Designing an antibody Fv against a TonB C-terminal domain

A glutamate on a strand near the target's C-terminus marks this site, with an arginine on one side of it and a valine on the other. The target is a bacterial TonB C-terminal domain-containing protein. All structures and outcomes here come from a predictive model, and real binding may differ.

Target: MTNLALLPMPVPSKVRPYTLVAVFEVDEQGHAKLLHFNESKDASYNKKIRAMLAEIRFRPATKPDGTPVRDTTSIVAEARL

Starting Fv: VH: QVQLVQSGAEVKKPGSSVKVSCKASGGTSNLRVVSWVRQAPGQGLEWMGWIFLSSGLTNYAQKFQGRVIITADESSNTAYMELNSLKSEDTAVYYCAKVAYYRRGGILIIDGWAFDIWGQGTMVTVSS VL: DIVLTQTPLSLPVSLGDQASISCRSSQSSSSSFARSFLHWYLQKPGQSPKLLIYKLSNRFSGVPDRFSGSGSGTDFTLKISRVEAEDLGVYFCSQTDYKLPITFGAGTKLELK

This is the structural model for those sequences.
């Protein structure tokens, strides 16, 4: 099961506009290790972002024969003004 | 399929600035992320930076930090690259390129940061 | 920042030859980055670059199966099983660091003998 990223709500007005770009390494079981994200201007909100990102699971990447493989991906979530 | 159309060639004097535009046309896909890459005559490709059109979030190559300004107008599906304090070494073809993305369940996935569509290039010549 | 070293810089071939182009990364972190963020582009004379192989080994739409990408660690290879005239041009590898700057190799010119 993948808990796809939505920004933690509510998004503070001082953070907007904000594009979250998070980079993960995803193992063969779909467990994700956060490698990087572009922090917002608000330290408290960044803690909420990290907590949400820690819960995400991905469908693992596969070779053409269907074998799961460790891979890297980026997800994007946006908060407009 | 979307095409990227860039503004025309420019001849500039040293110390001046240039601003190149890149507009998506055709197809139904919106630009989300655009990268700028340049190529001096007879040389390789050099990444300058990228922008997310929706928020204006940018990332600049260290070599160009302080001289390059990348902007966008999301409503017109257009990105811009401005390079200041031009030198003869800035003579190059400037490309915009779309970053490949897809959606899954409403989430935008950028799976590898490859450039799937390139503009035609804009020659900028810097000479006295 | 990542440095990508391509070899050879020029590769003369006859049509029908197998060709092999090398890209070596200075990146010392996780090798899974290299697999996920390593791409190949072909630039024919007078044209913009075009995406050829993305994420190490995936052929982009319309790319013939005579092209294959492979590699591990910091060493990556693009192979062309039988070179055709339309394959001539300059090949660039690229890699993205996990903080998302992008680097290109210097290019390998595939040309007729």
């Amino acid at each position: 099961m993948t808990n796809l990223a939505l920004l933690p709500m509510p998004v503070p007005s001082k953070v907007r506009p904000y594009t979250l770009v998070a980079v993960f390494e995803v193992d063969e079981q779909g467990h994700a290790k956060l490698l990087h994200f572009n922090e917002s201007k608000d330290a408290s909100y960044n803690k909420k972002i990290r907590a949400m990102l820690a819960e995400i699971r991905f469908r693992p990447a596969t070779k053409p024969d269907g074998t799961p493989v460790r891979d890297t991906t980026s997800i994007v979530a946006e908060a407009r003004l | 399929q979307v095409q990227l159309v860039q503004s025309g060639a420019e001849v500039k004097k040293p110390g001046s600035s240039v601003k190149v535009s890149c507009k998506a046309s055709g197809g139904t896909s919106n630009l989300r992320v655009v990268s700028w890459v340049r190529q001096a005559p007879g040389q390789g490709l050099e990444w300058m930076g990228w922008i997310f059109l929706s928020s204006g979030l940018t990332n600049y190559a260290q070599k160009f930090q302080g001289r390059v300004i990348i902007t966008a107008d999301e409503s017109s599906n257009t990105a811009y690259m401005e390079l200041n304090s031009l030198k003869s070494e800035d003579t190059a073809v400037y490309y915009c390129a779309k970053v490949a993305y897809y959606r899954r369940g409403g989430i935008l996935i950028i799976d590898g940061w490859a450039f799937d569509i390139w503009g035609q290039g804009t020659m900028v010549t810097v000479s006295s | 920042d990542i440095v990508l070293t391509q070899t050879p810089l020029s590769l003369p071939v006859s049509l029908g030859d197998q060709a092999s182009i090398s890209c070596r990364s200075s990146q010392s972190s996780s090798s899974s980055f290299a697999r996920s963020f390593l791409h190949w582009y072909l630039q024919k004379p007078g044209q913009s670059p075009k995406l050829l192989i993305y994420k190490l080994s995936n052929r982009f739409s319309g790319v013939p199966d005579r092209f294959s990408g492979s590699g591990s660690g910091t060493d990556f290879t693009l192979k062309i099983s039988r070179v055709e005239a339309e394959d001539l041009g300059v090949y660039f590898c690229s890699q993205t660091d996990y903080k998302l700057p992008i680097t290109f190799g210097a290019g390998t010119k595939l040309e007729l003998k």

Binder residues are marked HC (heavy chain) or LC (light chain), and unmarked residues are the target's. Numbering is sequential along each chain. Each mutant is made from, and compared with, the incumbent, the best design so far.

What does HC R32I/L57F/L108Y do? HC R32 forms a salt bridge with E78 near R80, HC L57 touches T19, and HC L108 pairs backbones with V76. Result: a predicted loss, with no reliable pose. Removing the salt bridge may contribute.

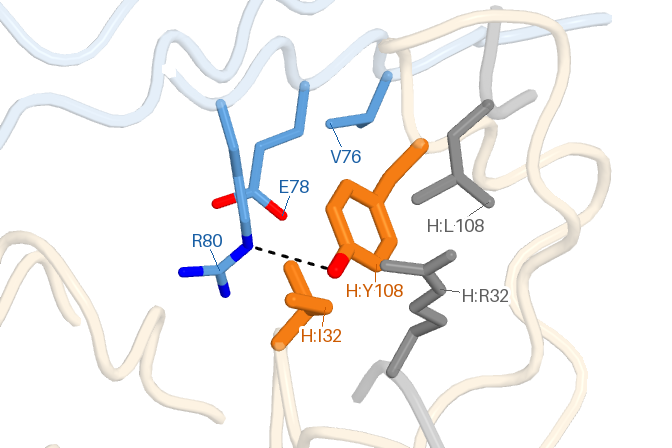
HC L108Y/R32I near V76, E78 and R80, with old side chains gray, new ones orange and target residues blue. Dashes in these pictures mark polar contacts in a single prediction; the text follows the consensus of the predictions, so the two can differ.

HC F52 lies across T19, V21 and V76, and LC F33 against L35 and T72. How does HC F52L with LC F33Y fare? Result: it underperforms in silico, and its placement is uncertain. Leucine may cover the patch less fully than a ring.

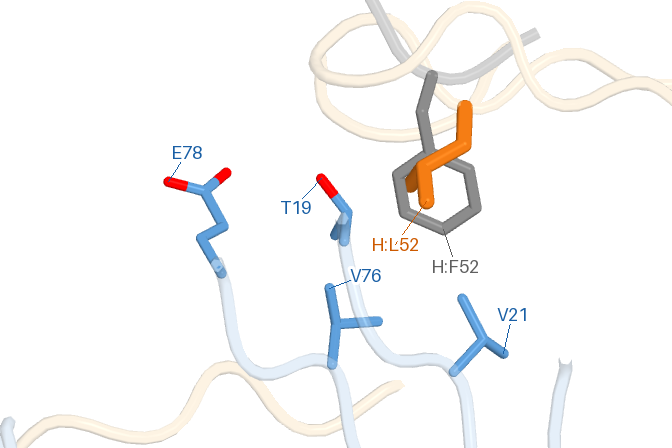
HC F52L beside T19, V21 and V76.

What about HC F52E/L57I, replacing the same ring and the leucine on T19? Result: a large predicted loss. No dependable pose emerges, but putting a charge against two valines is probably costly.

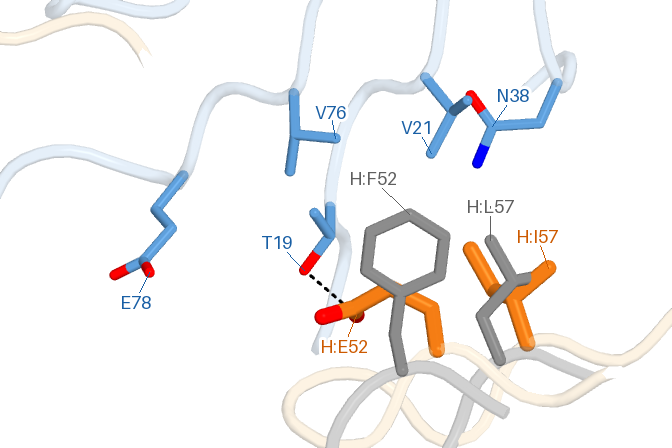
HC F52E/L57I with T19, V21 and V76.

HC L53 has no steady target contact, while HC S54 hydrogen-bonds to E78. What follows from HC L53P/S54T? Result: a large predicted gain, giving a new incumbent. HC T54 keeps the bond and packs against E78 and R80, while HC S55 reaches P17 and Y18, and HC R104 reaches M1. The added methyl may improve the fit, and proline may stiffen CDR-H2.

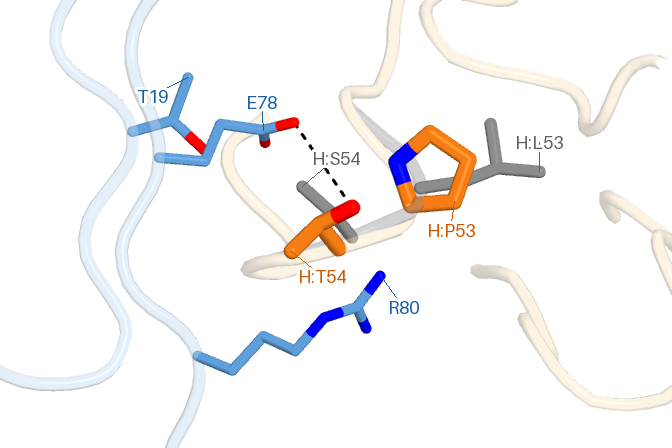
HC L53P/S54T near T19, E78 and R80.

HC T54 now sits on E78 and R80, and HC S55 touches P17 and Y18 and hydrogen-bonds to T19. What does HC T54Y/S55F do? Result: the mutant is far less likely to bind, by the model, and has no trustworthy pose. Two rings may crowd this turn.

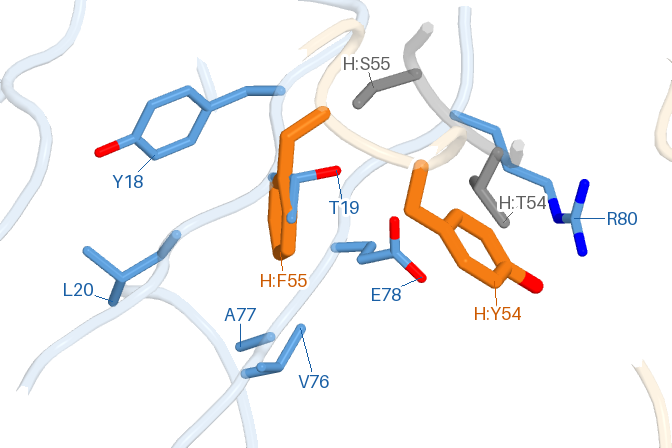
HC T54Y/S55F laid onto the earlier pose, near Y18, T19, E78 and R80.

How does HC R104I/G106D fare? HC R104 touches M1 and bonds to its backbone, close to R59, while HC G106 has no regular partner. Result: it is predicted to improve binding, and both edits are kept. HC I104 only grazes M1, HC D106 grazes V76, and LC K99 meets H36. Relief of repulsion from R59 is one possible reason.

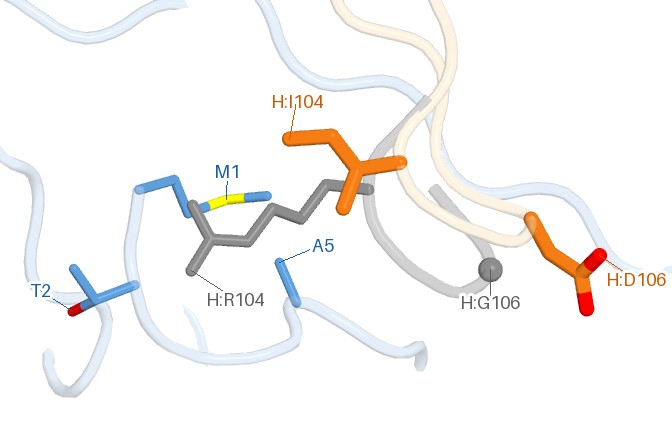
HC R104I/G106D near M1, T2 and A5.

With HC T54 against E78 and R80, and HC L108 on V76, what comes of HC T54Y/L108I? Result: it is expected to be a much weaker binder. Tyrosine adds contact with A79 and a bond to the R80 backbone, isoleucine keeps the V76 contacts, and HC D111 loses its bond to T73. These contacts do not readily explain so large a drop.

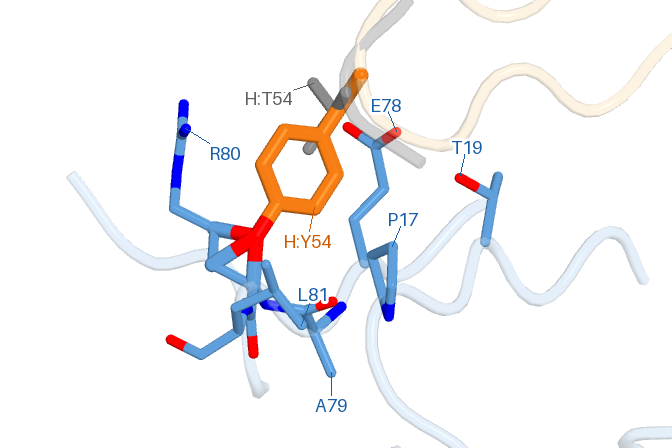
HC T54Y with E78, A79 and R80.

HC I110 pairs backbones with S74 and touches V76, while LC L100 rests on V23. What about HC I110L with LC L100H? Result: a predicted loss. HC L110 retains both contacts, but LC H100 leaves V23, which LC Y98 now touches. Histidine may suit that nonpolar spot poorly.

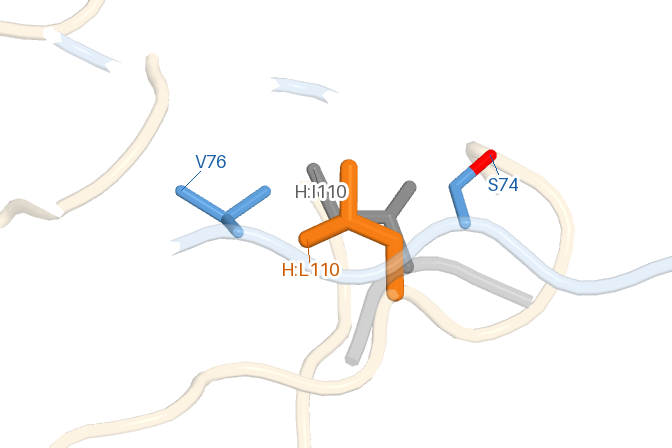
HC I110L beside S74 and V76.

What does HC S55D/I107E do? HC S55 contacts P17, Y18 and T19, and HC I107 nestles among L4, A5, L6 and A77. Result: it is predicted to impair binding severely. Aspartate bonds to T19 but leaves P17 and Y18, and glutamate keeps only L4. That hydrophobic cluster probably disfavors a charge.

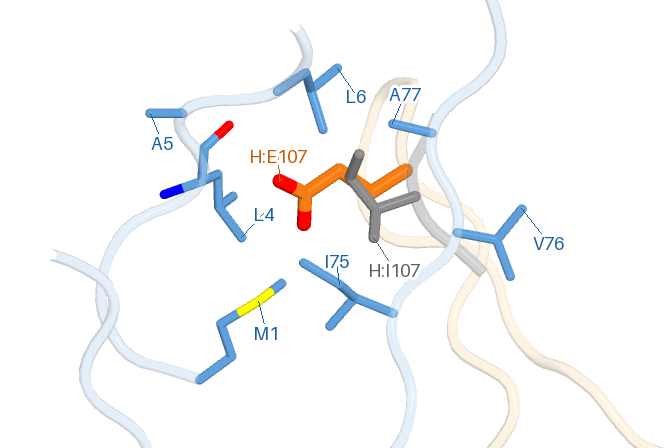
HC I107E near L4, A5, L6 and A77.

HC T54 meets E78 and R80, HC L108 meets V76, and HC I109 meets I75. How does HC T54L/L108W/I109T compare? Result: it underperforms greatly in silico. HC L54 keeps its neighbors, HC W108 retains only the backbone bond, and HC T109 trades I75 for a bond to the S74 backbone. Poorer packing along the strand may be responsible, along with lost bonds from HC D111 to T73 and HC W113 to S74.

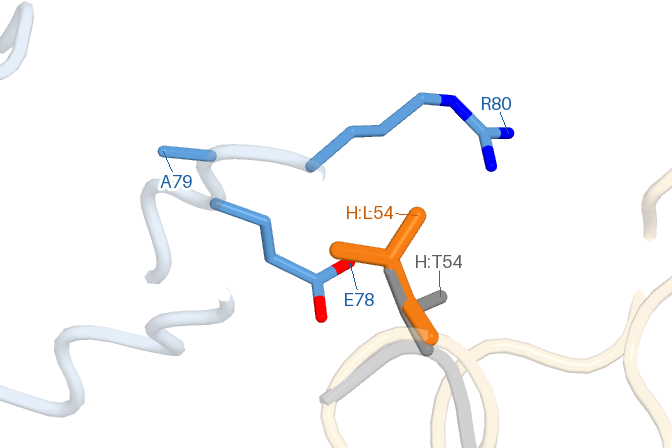
HC T54L with E78, A79 and R80.

What happens with HC S55G and LC F37L, where the serine contacts P17, Y18 and T19 and the ring touches T72? Result: predicted binding is essentially unchanged, and the incumbent stays. Both new residues merely brush the target, suggesting that the old contacts are dispensable.

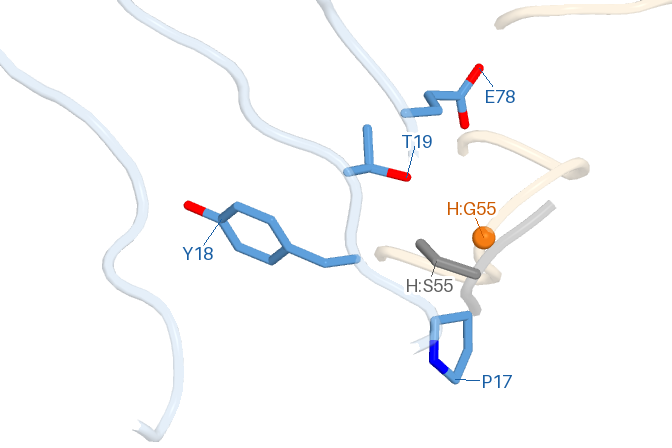
HC S55G near P17, Y18 and T19.

HC S55 and HC L57 both touch T19, and HC L108 lies on V76. What about HC S55N/L57R/L108I? Result: a large predicted loss, without a reliable pose. Both mutants carrying HC L108I fare poorly, so branching near that backbone may be unwelcome, though neither isolates it.

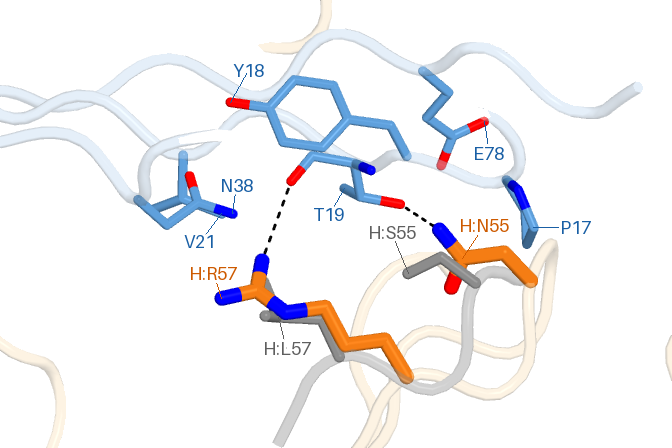
HC S55N/L57R near P17, T19 and V21.

How does HC L108M/D111L with LC D97T fare? HC L108 lies on V76, HC D111 bonds to T73, and LC D97 has no steady partner. Result: it outperforms in silico and becomes the incumbent. Methionine preserves the V76 contacts, and the other two new residues make no lasting contact. HC I110 gains packing on S74 and LC R35 on K63, while some LC contacts lapse. Methionine's flexibility or the removal of two negative charges could help.

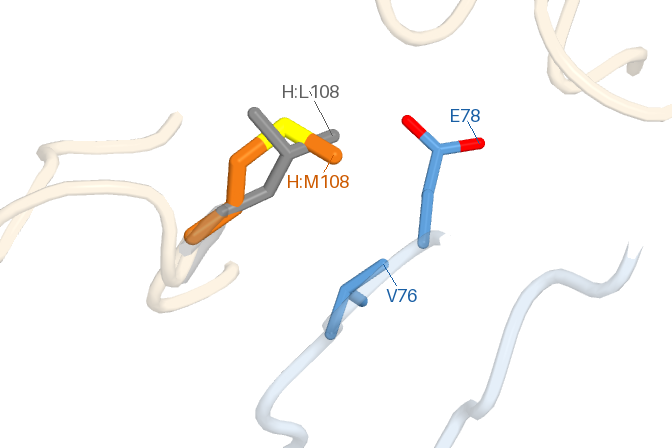
HC L108M beside V76 and E78.

LC R35 touches V69 and the like-charged K63, while LC S36 hydrogen-bonds to D71 and the T72 backbone. What does LC R35F/S36D do? Result: binding is far less likely, by the model, and the pose is unresolved. An aspartate facing D71 would plausibly be repelled.

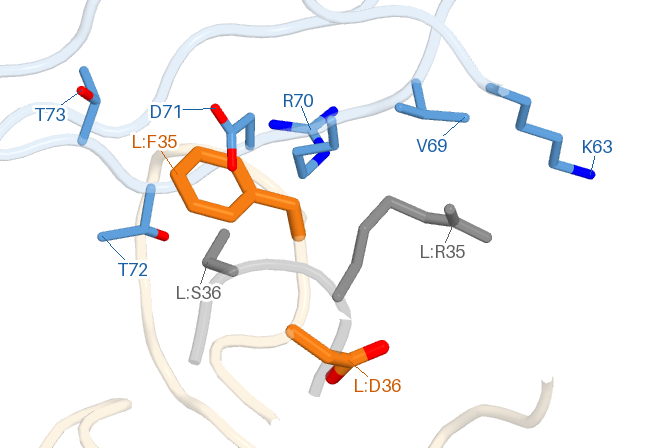
LC R35F/S36D laid onto the earlier pose, near K63, V69, D71 and T72.

What of LC S32D/S36G, replacing one serine on R70 and another bonded to D71 and T72? Result: a much weaker binder is expected. Neither new residue holds a contact, and LC R35 leaves K63. CDR-L1 may have lost its anchor.

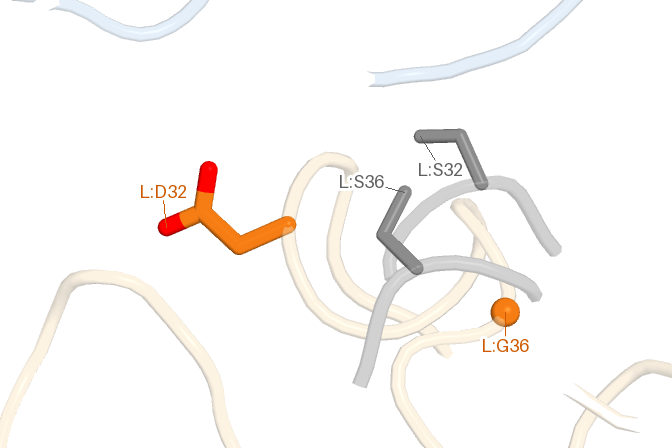
LC S32D/S36G, with the old binder laid onto the new pose and no target residue near enough to draw.

LC S32 touches R70, LC F37 touches T72, and LC Y98 spans V23, L35 and H36. How does LC S32H/F37Y/Y98M compare? Result: it is predicted to impair binding. Histidine adds D71 and a bond to E25, and tyrosine stays on T72, but methionine misses H36 and LC R35 leaves K63. The lost packing may outweigh the new bond.

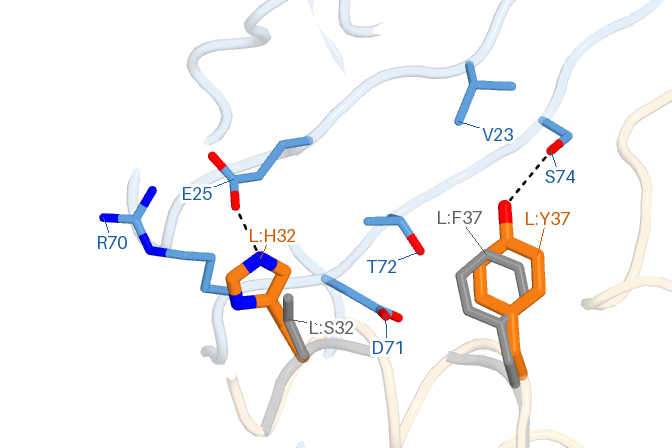
LC S32H/F37Y near E25, R70, D71 and T72.

With LC R35 on K63 and V69, and LC Y98 on V23, L35 and H36, what does LC R35P/Y98F do? Result: a predicted loss. Proline contacts L35 instead, phenylalanine loses L35, LC S32 leaves R70, and LC S36 loses its hydrogen bonds. Proline may reshape CDR-L1.

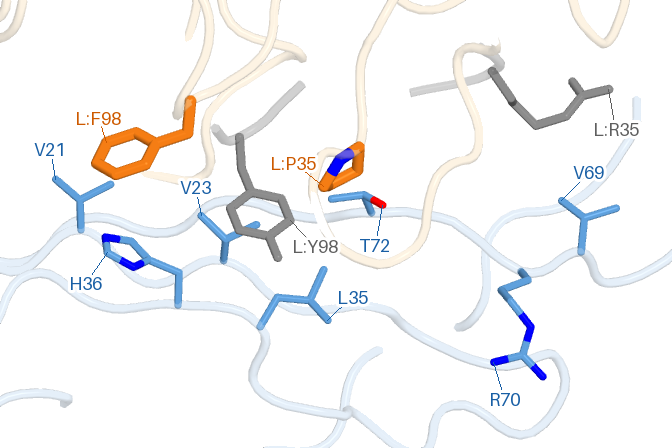
LC R35P/Y98F with V23, L35, H36 and V69.

HC T54 bonds to E78 and packs against E78 and R80, while LC S36 bonds to D71 and T72. What follows from HC T54S with LC S36N? Result: the mutant underperforms in silico. Those hydrogen bonds survive, but the threonine's packing disappears, as do the LC K55 salt bridge to D71 and the LC R35 contact with K63. Either edit could be responsible.

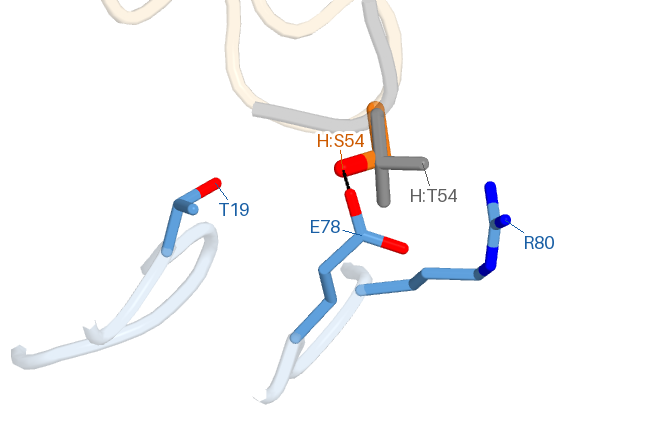
HC T54S near T19, E78 and R80.

The best design overall carries HC L53P/S54T/R104I/G106D/L108M/D111L and LC D97T. It shows a large predicted gain over the start, with a confidently modelled interface.

Final Fv: VH: QVQLVQSGAEVKKPGSSVKVSCKASGGTSNLRVVSWVRQAPGQGLEWMGWIFPTSGLTNYAQKFQGRVIITADESSNTAYMELNSLKSEDTAVYYCAKVAYYRIGDIMIILGWAFDIWGQGTMVTVSS VL: DIVLTQTPLSLPVSLGDQASISCRSSQSSSSSFARSFLHWYLQKPGQSPKLLIYKLSNRFSGVPDRFSGSGSGTDFTLKISRVEAEDLGVYFCSQTTYKLPITFGAGTKLELK

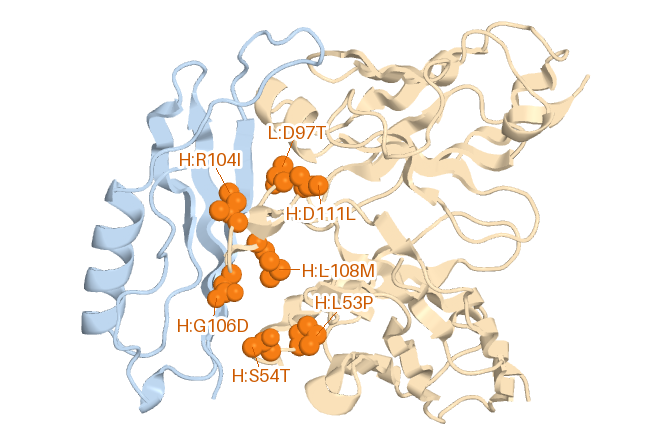
The final complex, with the target pale blue, the binder pale orange and side chains that differ from the start as orange spheres.

The predictions favor a CDR-H3 that pairs backbones with V76 and S74 through HC M108 and HC I110, with nonpolar side chains at HC 104, 107 and 109 facing the target's N-terminus and I75. They favor an aromatic HC F52 over T19, V21 and V76, and a compact HC T54 following HC P53. Salt bridges from HC R32 to E78 and HC E74 to R80 complete that end. At the other, they favor a small hydrogen-bonding LC S36 and a positive LC K55 at D71, with the LC Y98 ring across V23, L35 and H36.

HC S55 and LC F37 appear to tolerate smaller residues. The model argues against charges at HC 52 and 107, bulk at HC 54, and aspartate or glycine at LC 36. Because every mutant combines edits, each of these single-position preferences remains an inference.